A binder that settles against a protein's helices has to repay the cost of stripping water from both surfaces. Where nonpolar side chains lie among charged and polar ones, as they did at this site on a HEPN AbiU2-like domain-containing protein from Hyphomicrobiales, shape and chemistry must be matched together.

The target sequence was: MAIHEHELDKIKHALGDMCIAWAHLEEACFVILFYTMSSVELSAYELIRNELDFRGALQVCKGHAVANHWERHSDHIPILVDMIDGEIRSARNRLIHDPITDGVHSYVRTSNVTRYRKSPHKLHVEIGTYTDVSSEEIYALTRSIRALERYAGAIIQYLDWLDGERQIKWEFPSMELAQLGAHFAITEYTQIAKSRGSAR

The starting design was an 82-residue minibinder: MSREIFGLDKVLEKMKRLAEAVMNGEVGDDVELLEEILEVVELFIKELESSEDSEEVREALELVKEWKEIVEKKIEEAKKKQ

Computed backbone of the complex, before any changes:
């Protein structure tokens, strides 16, 4: 079957799309961080932003939303953070860091952490694993990332309306619609990822 | 399950709120937004149809199909006003 020869090109394209989508999601989440830090001058915000990695920024967004009663209007920021900072972020990180090599029937990524953990009283070794990789799975992950960016966008529009910056009334169903869109995209990705062992 | 964000009951509740927003006129005649809502409704139907058969899933599927018809009717009406 000649599918193997073209699949690498599709994987390269899918990874490119994934990285572009991820950068857009990150930027949207930093805009949310900016709104959660609205009492901070722009230059001070930029200094703080430069000290945060993305996961740190997500946790600050969540913590600030809870502390400042934004949950009274909606718990959307905590839900967005939880949607990102789980399987989606973990899956993206594995695809960026794990080597992709030829397998017998498909490309595989190697979560190859043969790790040597020491303590004064014990020693253990973690054995790496081989996981199938397909362009379909990466495209599904990318669709999840894009759906999460749209959800973040709906939240930004709501925050902008609260701040009085928008001239157009924010429409309340937009956050719920985007949230459900993200939920279903993540569910689709999860089902595709779960089935990779069955496809062998 | 750690991979599922919401359980069936929660998704149904959120979907019901969207359907009610359509019926209450909160979406108005915005065809583009109505079609986005329809897309999400159809994704939910697809998920339910691929789920393990149960009385809960069958009842949910009936409700969501009714909501689909409501949204489709609104899309038809909104397009005729264009």
């Amino acid at each position: 079957m000649a599918i193997h020869e073209h699949e690498l090109d599709k994987i390269k394209h899918a990874l490119g799309d994934m990285c572009i989508a991820w950068a857009h999601l990150e930027e949207a989440c930093f805009v949310i961080l900016f709104y959660t830090m609205s009492s901070v001058e722009l230059s001070a915000y930029e200094l703080i932003r430069n000290e945060l990695d993305f996961r740190g920024a997500l946790q600050v967004c969540k913590g600030h939303a809870v502390a400042n009663h934004w949950e009274r209007h909606s718990d959307h920021i905590p839900i967005l953070v939880d949607m990102i900072d789980g399987e989606i972020r973990s899956a993206r990180n594995r695809l960026i860091h794990d080597p992709i090599t030829d397998g017998v029937h498909s490309y595989v990524r190697t979560s190859n952490v043969t790790r040597y953990r020491k303590s004064p009283h014990k020693l253990h070794v973690e054995i790496g694993t081989y996981t199938d990789v397909s362009s379909e799975e990466i495209y599904a992950l990318t669709r999840s990332i894009r759906a999460l960016e749209r959800y973040a966008g709906a939240i930004i529009q709501y925050l902008d309306w609260l701040d009085g910056e928008r001239q157009i009334k924010w429409e309340f169903p937009s956050m719920e619609l985007a949230q459900l869109g993200a939920h279903f995209a993540i569910t689709e990705y999860t089902q595709i990822a779960k089935s990779r062992g069955s496809a062998r | 399950m750690s991979r599922e964000i919401f359980g069936l009951d929660k998704v149904l509740e959120k979907m019901k709120r969207l359907a009610e927003a359509v019926m209450n006129g909160e979406v108005g005649d915005d065809v583009e937004l109505l079609e986005e809502i329809l897309e999400v409704v159809e994704l939910f139907i697809k998920e339910l149809e691929s789920s393990e058969d149960s009385e809960e899933v069958r009842e949910a599927l009936e409700l969501v199909k009714e909501w689909k018809e409501i949204v489709e009717k609104k899309i038809e009406e909104a397009k005729k006003k264009q």

In each round, a script mutated the best design so far, called the parent sequence. All structures and outcomes came from a model's prediction of each variant's interface, and none was measured.

## Round 1: V11L + L33I

The pair V11L + L33I, in the binder's first and second helices respectively, came out ahead in the prediction. L11 lay against target H183 and F184, as valine had. Binder L33 had only grazed target L177, whereas I33 rested on target W170 and F172. Binder M15 meanwhile lost its packing against target L180. Better nonpolar coverage may have explained the gain, although neither mutation was tested alone. Both entered the parent sequence.

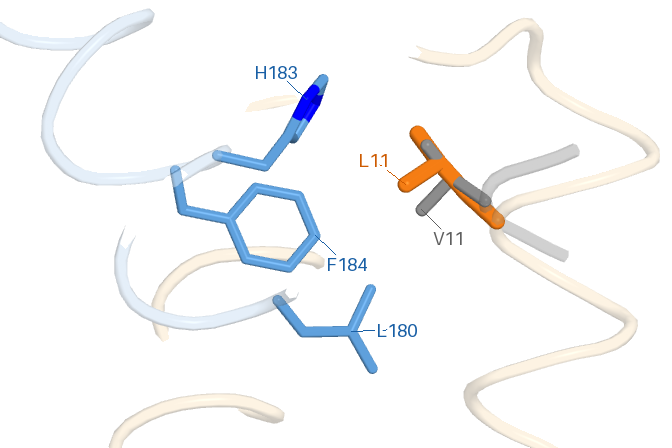
V11L beside target L180, H183 and F184, with the old side chain in gray, the new one in orange and target residues in blue. Throughout, dashed lines are the polar contacts of just the one model drawn; some don't hold up in repeat predictions, and the text doesn't count them.

## Round 2: E47W

E47W, in the second helix, left the prediction essentially level and was not kept. Tryptophan met the same target residues as glutamate, F184 and T187, so the large ring apparently found nothing more of value to cover.

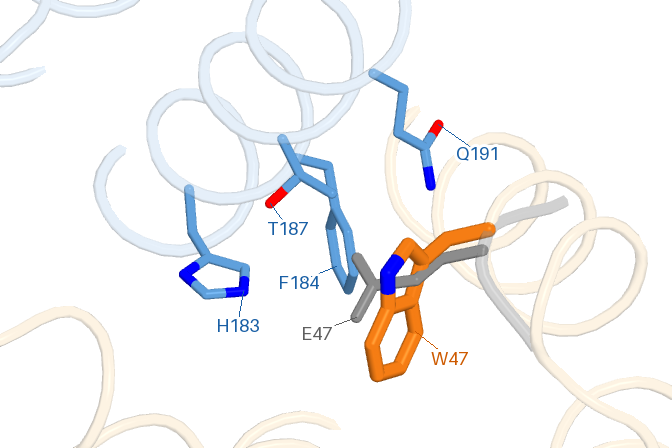
E47W with target H183, F184, T187 and Q191.

## Round 3: L18Y + L43R

L18Y + L43R fell far behind in the prediction. In the parent sequence, first-helix L18 had nestled against target P173, L177 and L180, and second-helix L43 against target F184. The variant could not be placed reliably on the target. A bulkier ring and a new charge could each have disturbed these nonpolar contacts, but their effects were not separable.

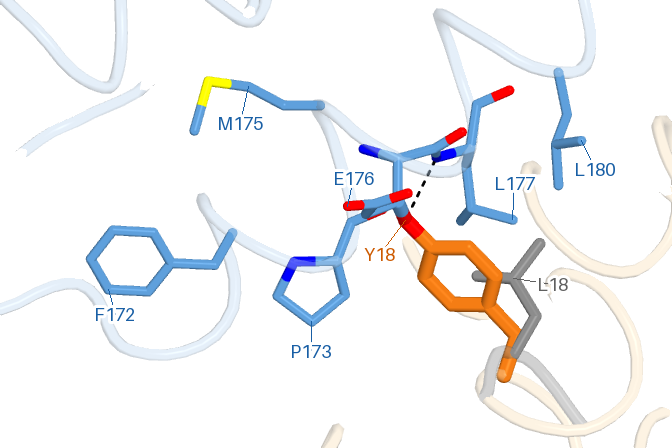
L18Y among target F172, P173, L177 and L180.

## Round 4: M15N + S50Y

Together, M15N + S50Y were expected to hurt binding. Before and after mutation, position 15 in the binder's first helix only brushed target L180 and F184, as position 50 in the second brushed target Q191. A polar asparagine may have been poorly suited to its nonpolar neighbours, but such faint contacts offered no firm explanation.

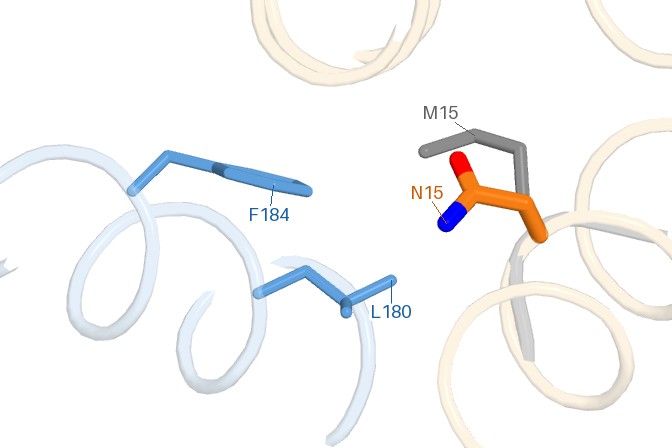
M15N near target L180 and F184.

## Round 5: E26F

The loop mutation E26F came out behind the parent sequence in the prediction. Glutamate had skimmed target W170 and E171, while phenylalanine found no stable partner. Elsewhere, binder I5 gained contacts with target H183 and I186. The ring may have been left exposed to water, though the contacts did not clearly account for the loss.

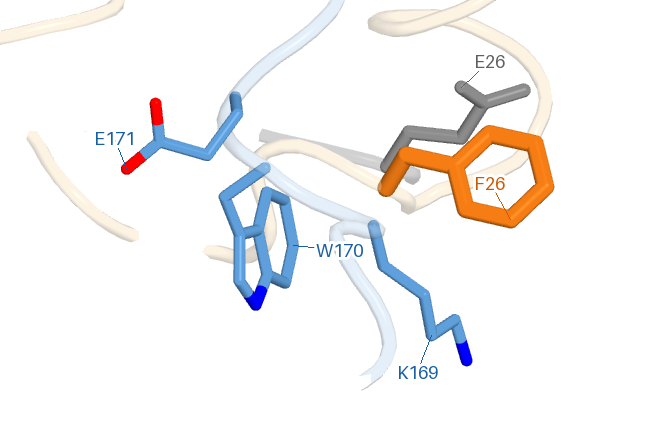
E26F near target K169, W170 and E171.

## Round 6: L11D

With L11D, in the first helix, the design slipped behind in the prediction. Leucine had covered target H183 and F184, whereas aspartate retained only F184. Binder K14 exchanged its salt bridge to target E176 for simple packing, and binder I5 lost target M83, although binder V40 gained target G181. A short, charged side chain is costly to remove from water, which probably made it a poor partner for these rings.

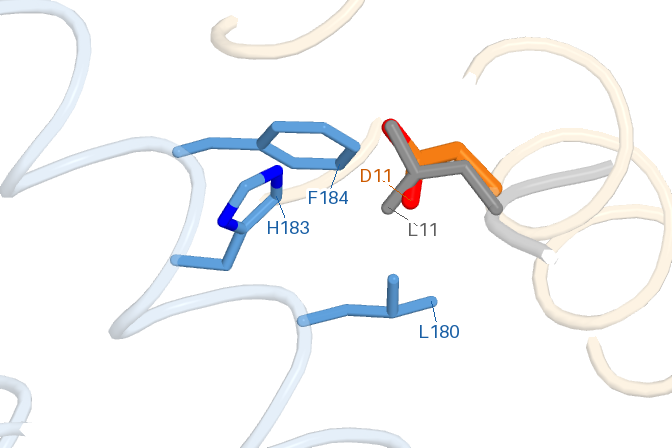
L11D beside target L180, H183 and F184.

## Round 7: I37R

I37R, in the second helix, was expected to hurt binding severely. Isoleucine had leaned on target L177, and with arginine the model found no dependable arrangement of the complex. The likely difficulty was a long, charged side chain facing a leucine that could offer neither a countercharge nor side-chain hydrogen bonds.

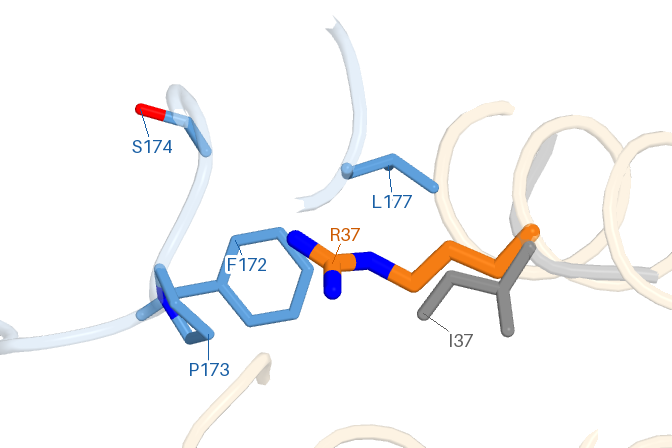
I37R, with the variant overlaid on the earlier pose, near target F172, P173, S174 and L177.

## Round 8: S2D + L11F

The prediction placed S2D + L11F behind the parent sequence. Binder position 2, in the N-terminal loop, made no lasting contact in either form. F11 lay on target L180 and H183, where leucine had met H183 and F184. Binder K14, M15 and R17 gained packing, but binder I5 lost target M83, and binder F6 lost its packing on target Q179 and H183. The larger ring may have shifted the first helix at the loop's expense, although S2D could not be excluded.

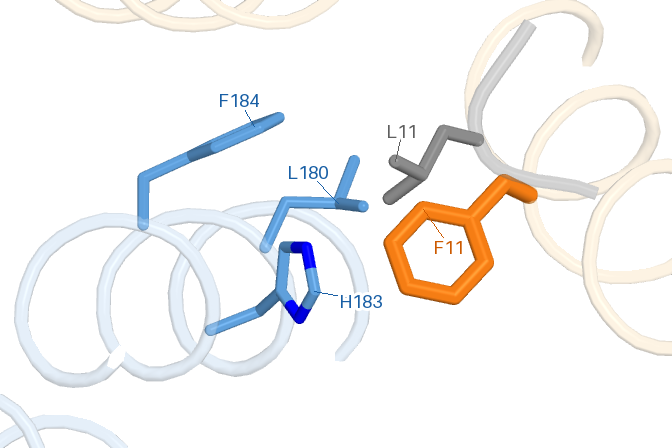
L11F with target L180, H183 and F184.

## Round 9: I5K + E36K

I5K + E36K put the design far behind in the prediction. In the binder's N-terminal loop, I5 had rested on target M83, while second-helix E36 had lightly touched target L177. No trustworthy pose emerged for the variant. One mutation put a charge at a nonpolar contact and the other reversed a charge, so either could have been responsible.

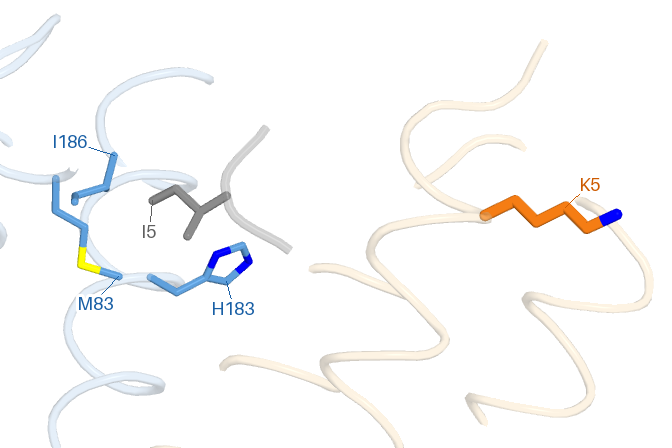
I5K, with the variant overlaid on the earlier pose, beside target M83, H183 and I186.

## Round 10: E4G

E4G, in the N-terminal loop, was expected to help binding and joined the parent sequence. Glutamate had lacked a steady partner, and glycine itself only grazed target H183 and T187. Its binder neighbour I5, however, gained a backbone hydrogen bond to target H183. Glycine permits backbone angles that other residues disfavor, and it plausibly let the loop settle closer to the target helix.

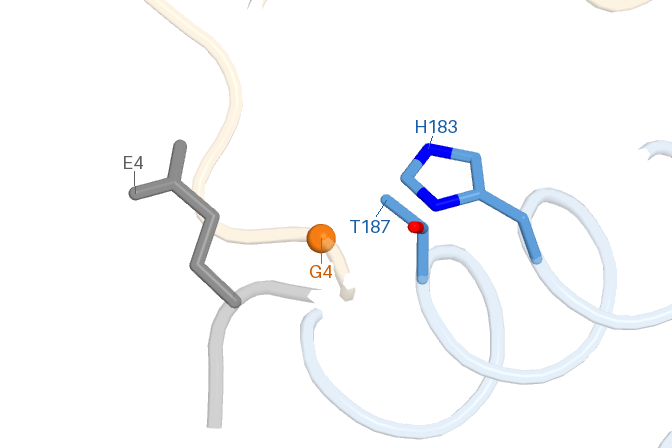
E4G near target H183 and T187, with the old binder superimposed on the new pose.

## Round 11: V40Y

The second-helix mutation V40Y moved ahead in the prediction and was carried forward. Tyrosine kept valine's contacts with target L177, L180 and F184 and added G181. A glycine leaves a hollow on a helix surface, which the ring probably filled.

Binder K14, M15 and L18 also gained packing on target Q179, L180 and P173, respectively. Binder K14 and R17 lost their salt bridges to target E176, and L18 lost target F172, suggesting that the new fit outweighed those interactions.

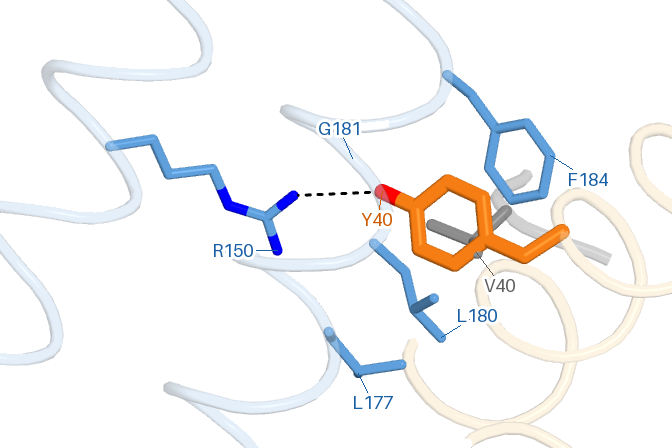
V40Y among target R150, L177, L180, G181 and F184.

## Round 12: E36D

E36D, in the second helix, trailed in the prediction. In the parent sequence, E36 by now formed a salt bridge with target R150 and lay against target L177. Aspartate maintained neither interaction, while smaller packing changes appeared elsewhere. Because it carries the same charge on a chain one methylene shorter, the result suggested that reach mattered here.

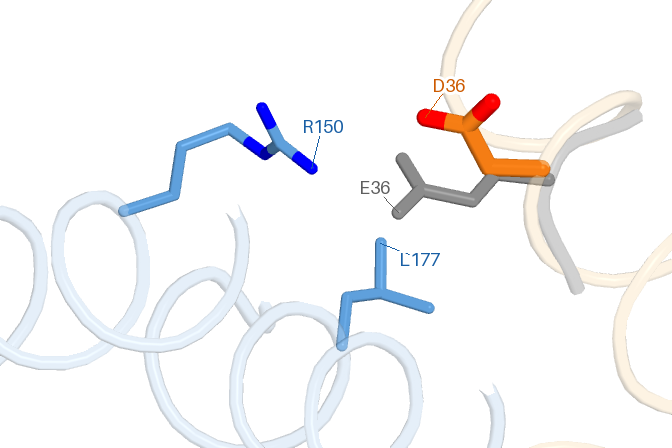
E36D beside target R150 and L177.

## Round 13: E36K

Tested alone, E36K was expected to hurt binding greatly. The model could no longer position the binder with confidence. Lysine would have replaced the salt bridge to target R150 with two neighbouring positive charges, a likely source of repulsion. This mutation might therefore have sufficed for the outcome of round 9, leaving the effect of I5K unresolved.

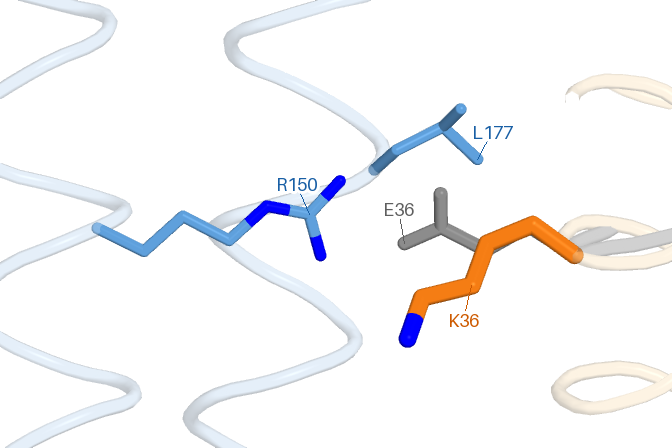
E36K, with the variant overlaid on the earlier pose, near target R150 and L177.

## Round 14: L11I + L18Y

The first-helix pair L11I + L18Y came out far behind in the prediction. Binder L11 had contacted target H183, and binder L18 had contacted target P173 and L177, but the variant had no reliable placement. Both variants containing L18Y had now behaved this way, hinting that tyrosine fitted poorly there. Each carried another mutation, however, so the cause remained uncertain.

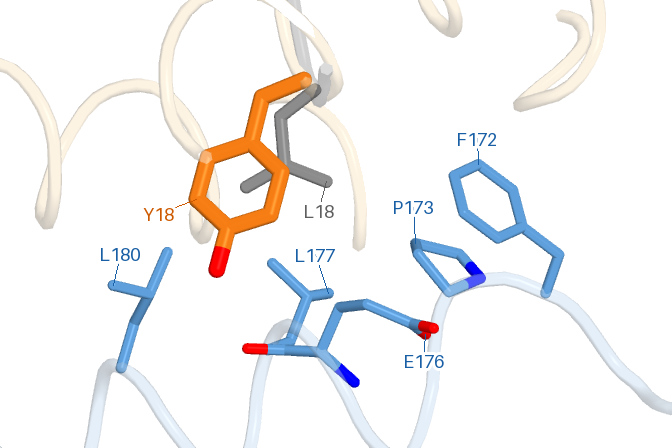
L18Y, with the variant overlaid on the earlier pose, among target F172, P173, E176, L177 and L180.

## Round 15: Y40H

Y40H left the design far behind its parent sequence in the prediction. From the second helix, tyrosine had spanned target L177, L180, G181 and F184, whereas histidine gave no convincing pose. Since the smaller valine had been tolerated in earlier designs, histidine's polarity seemed a likelier cause than its size alone.

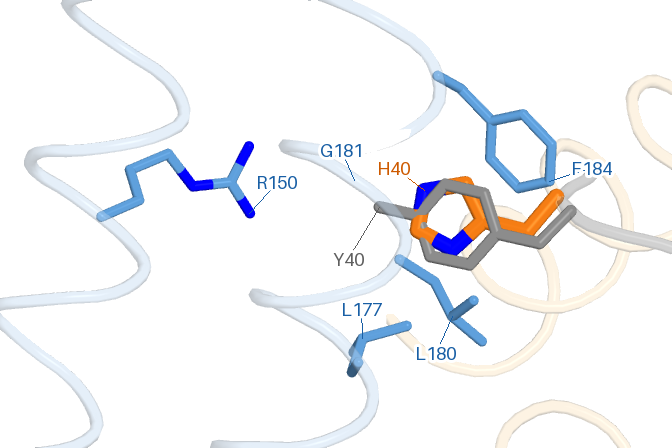
Y40H with target R150, L177, L180, G181 and F184.

## Round 16: G4L + E26F

Two loop mutations, G4L + E26F, were expected to hurt binding badly. Glycine had sat lightly by target H183 and T187, while leucine lay on target D82. Binder position 26 only brushed target F172 in either form. Elsewhere, binder L18 and I33 lost target P173, binder V27 and I33 gained target F172, and binder R17 recovered its salt bridge to target E176. Losing glycine may have reseated the binder, but E26F had already been unfavorable alone and could have contributed.

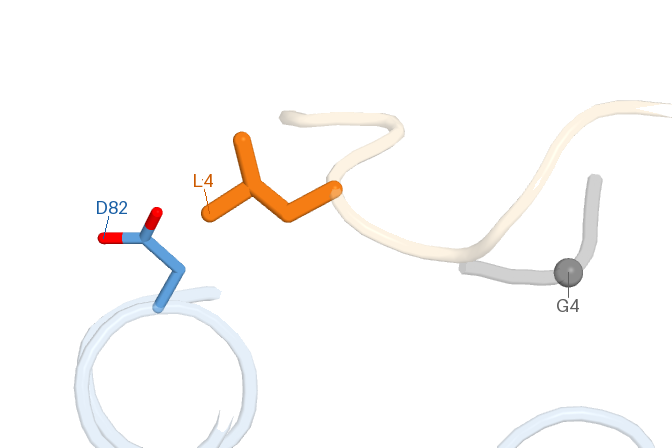
G4L beside target D82, with the old binder superimposed on the new pose.

## Round 17: E47N

E47N, in the second helix, dropped far behind in the prediction. Glutamate had made only glancing contact with target H183, F184 and T187, yet the variant could not be placed with confidence. The contacts did not explain this. Asparagine favors helices less than either glutamate or the previously tolerated tryptophan, so a less stable helix was one possibility.

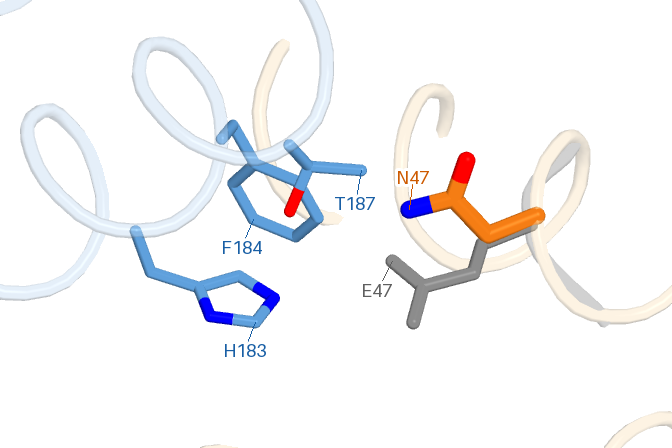
E47N, with the variant overlaid on the earlier pose, near target H183, F184 and T187.

## Round 18: E26A

The loop mutation E26A was expected to hurt binding. Alanine skimmed target F172 just as glutamate had, but binder I5, F6 and K14 lost packing on target H183, I79 and Q179, respectively. With both a large and a small nonpolar replacement disfavored, glutamate may have supported the binder's conformation indirectly, although its own contacts showed no mechanism.

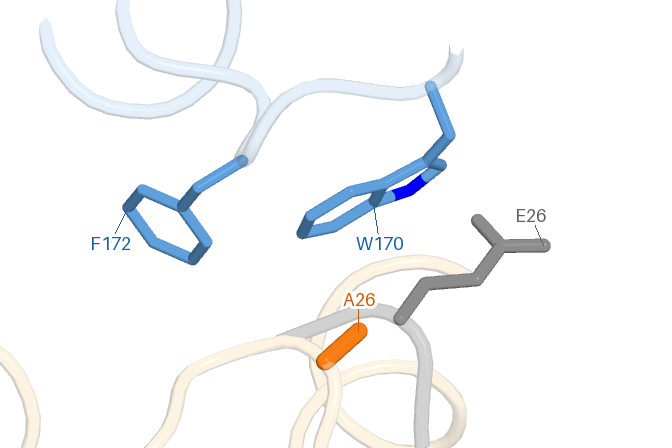
E26A near target W170 and F172.

## The resulting interface

The best design was that of round 11, carrying E4G + V11L + L33I + V40Y. It came out far ahead of the starting design in the prediction, with a confidently modelled interface.

Its sequence was: MSRGIFGLDKLLEKMKRLAEAVMNGEVGDDVEILEEILEYVELFIKELESSEDSEEVREALELVKEWKEIVEKKIEEAKKKQ

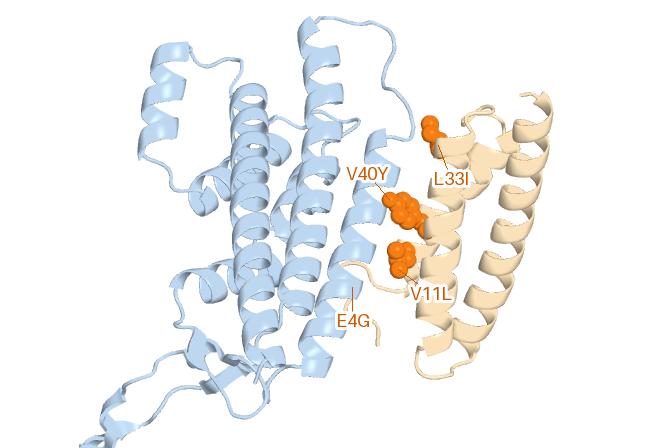
The whole final complex, with the target in pale blue, the binder in pale orange and side chains that differ from the start as orange spheres.

The predictions favored a largely nonpolar binder face over target P173, L177, L180, G181 and F184. Tyrosine suited binder position 40 at its centre, flanked by M15, L18, I33 and L43, with A21 against target F172. Leucine was the residue retained at binder position 11, beside target H183, although its benefit was never separated from that of I33.

Around this core, they favored glycine at binder position 4, next to the hydrophobic I5 and F6. Together those two covered target I79, M83, Q179 and H183, and both made backbone hydrogen bonds to H183. Binder position 36 called for an acid long enough to reach target R150, while binder K14 supplied a hydrogen bond to target Q179. Salt bridges to target E176 appeared dispensable.

On the binder, the predictions argued against aspartate at 11, arginine at 37 and histidine at 40, all of which brought charge or polarity to packed surfaces. They also disfavored a shorter or positive side chain at 36, nonpolar replacements at 26, asparagine at 47 and, less certainly, tyrosine at 18.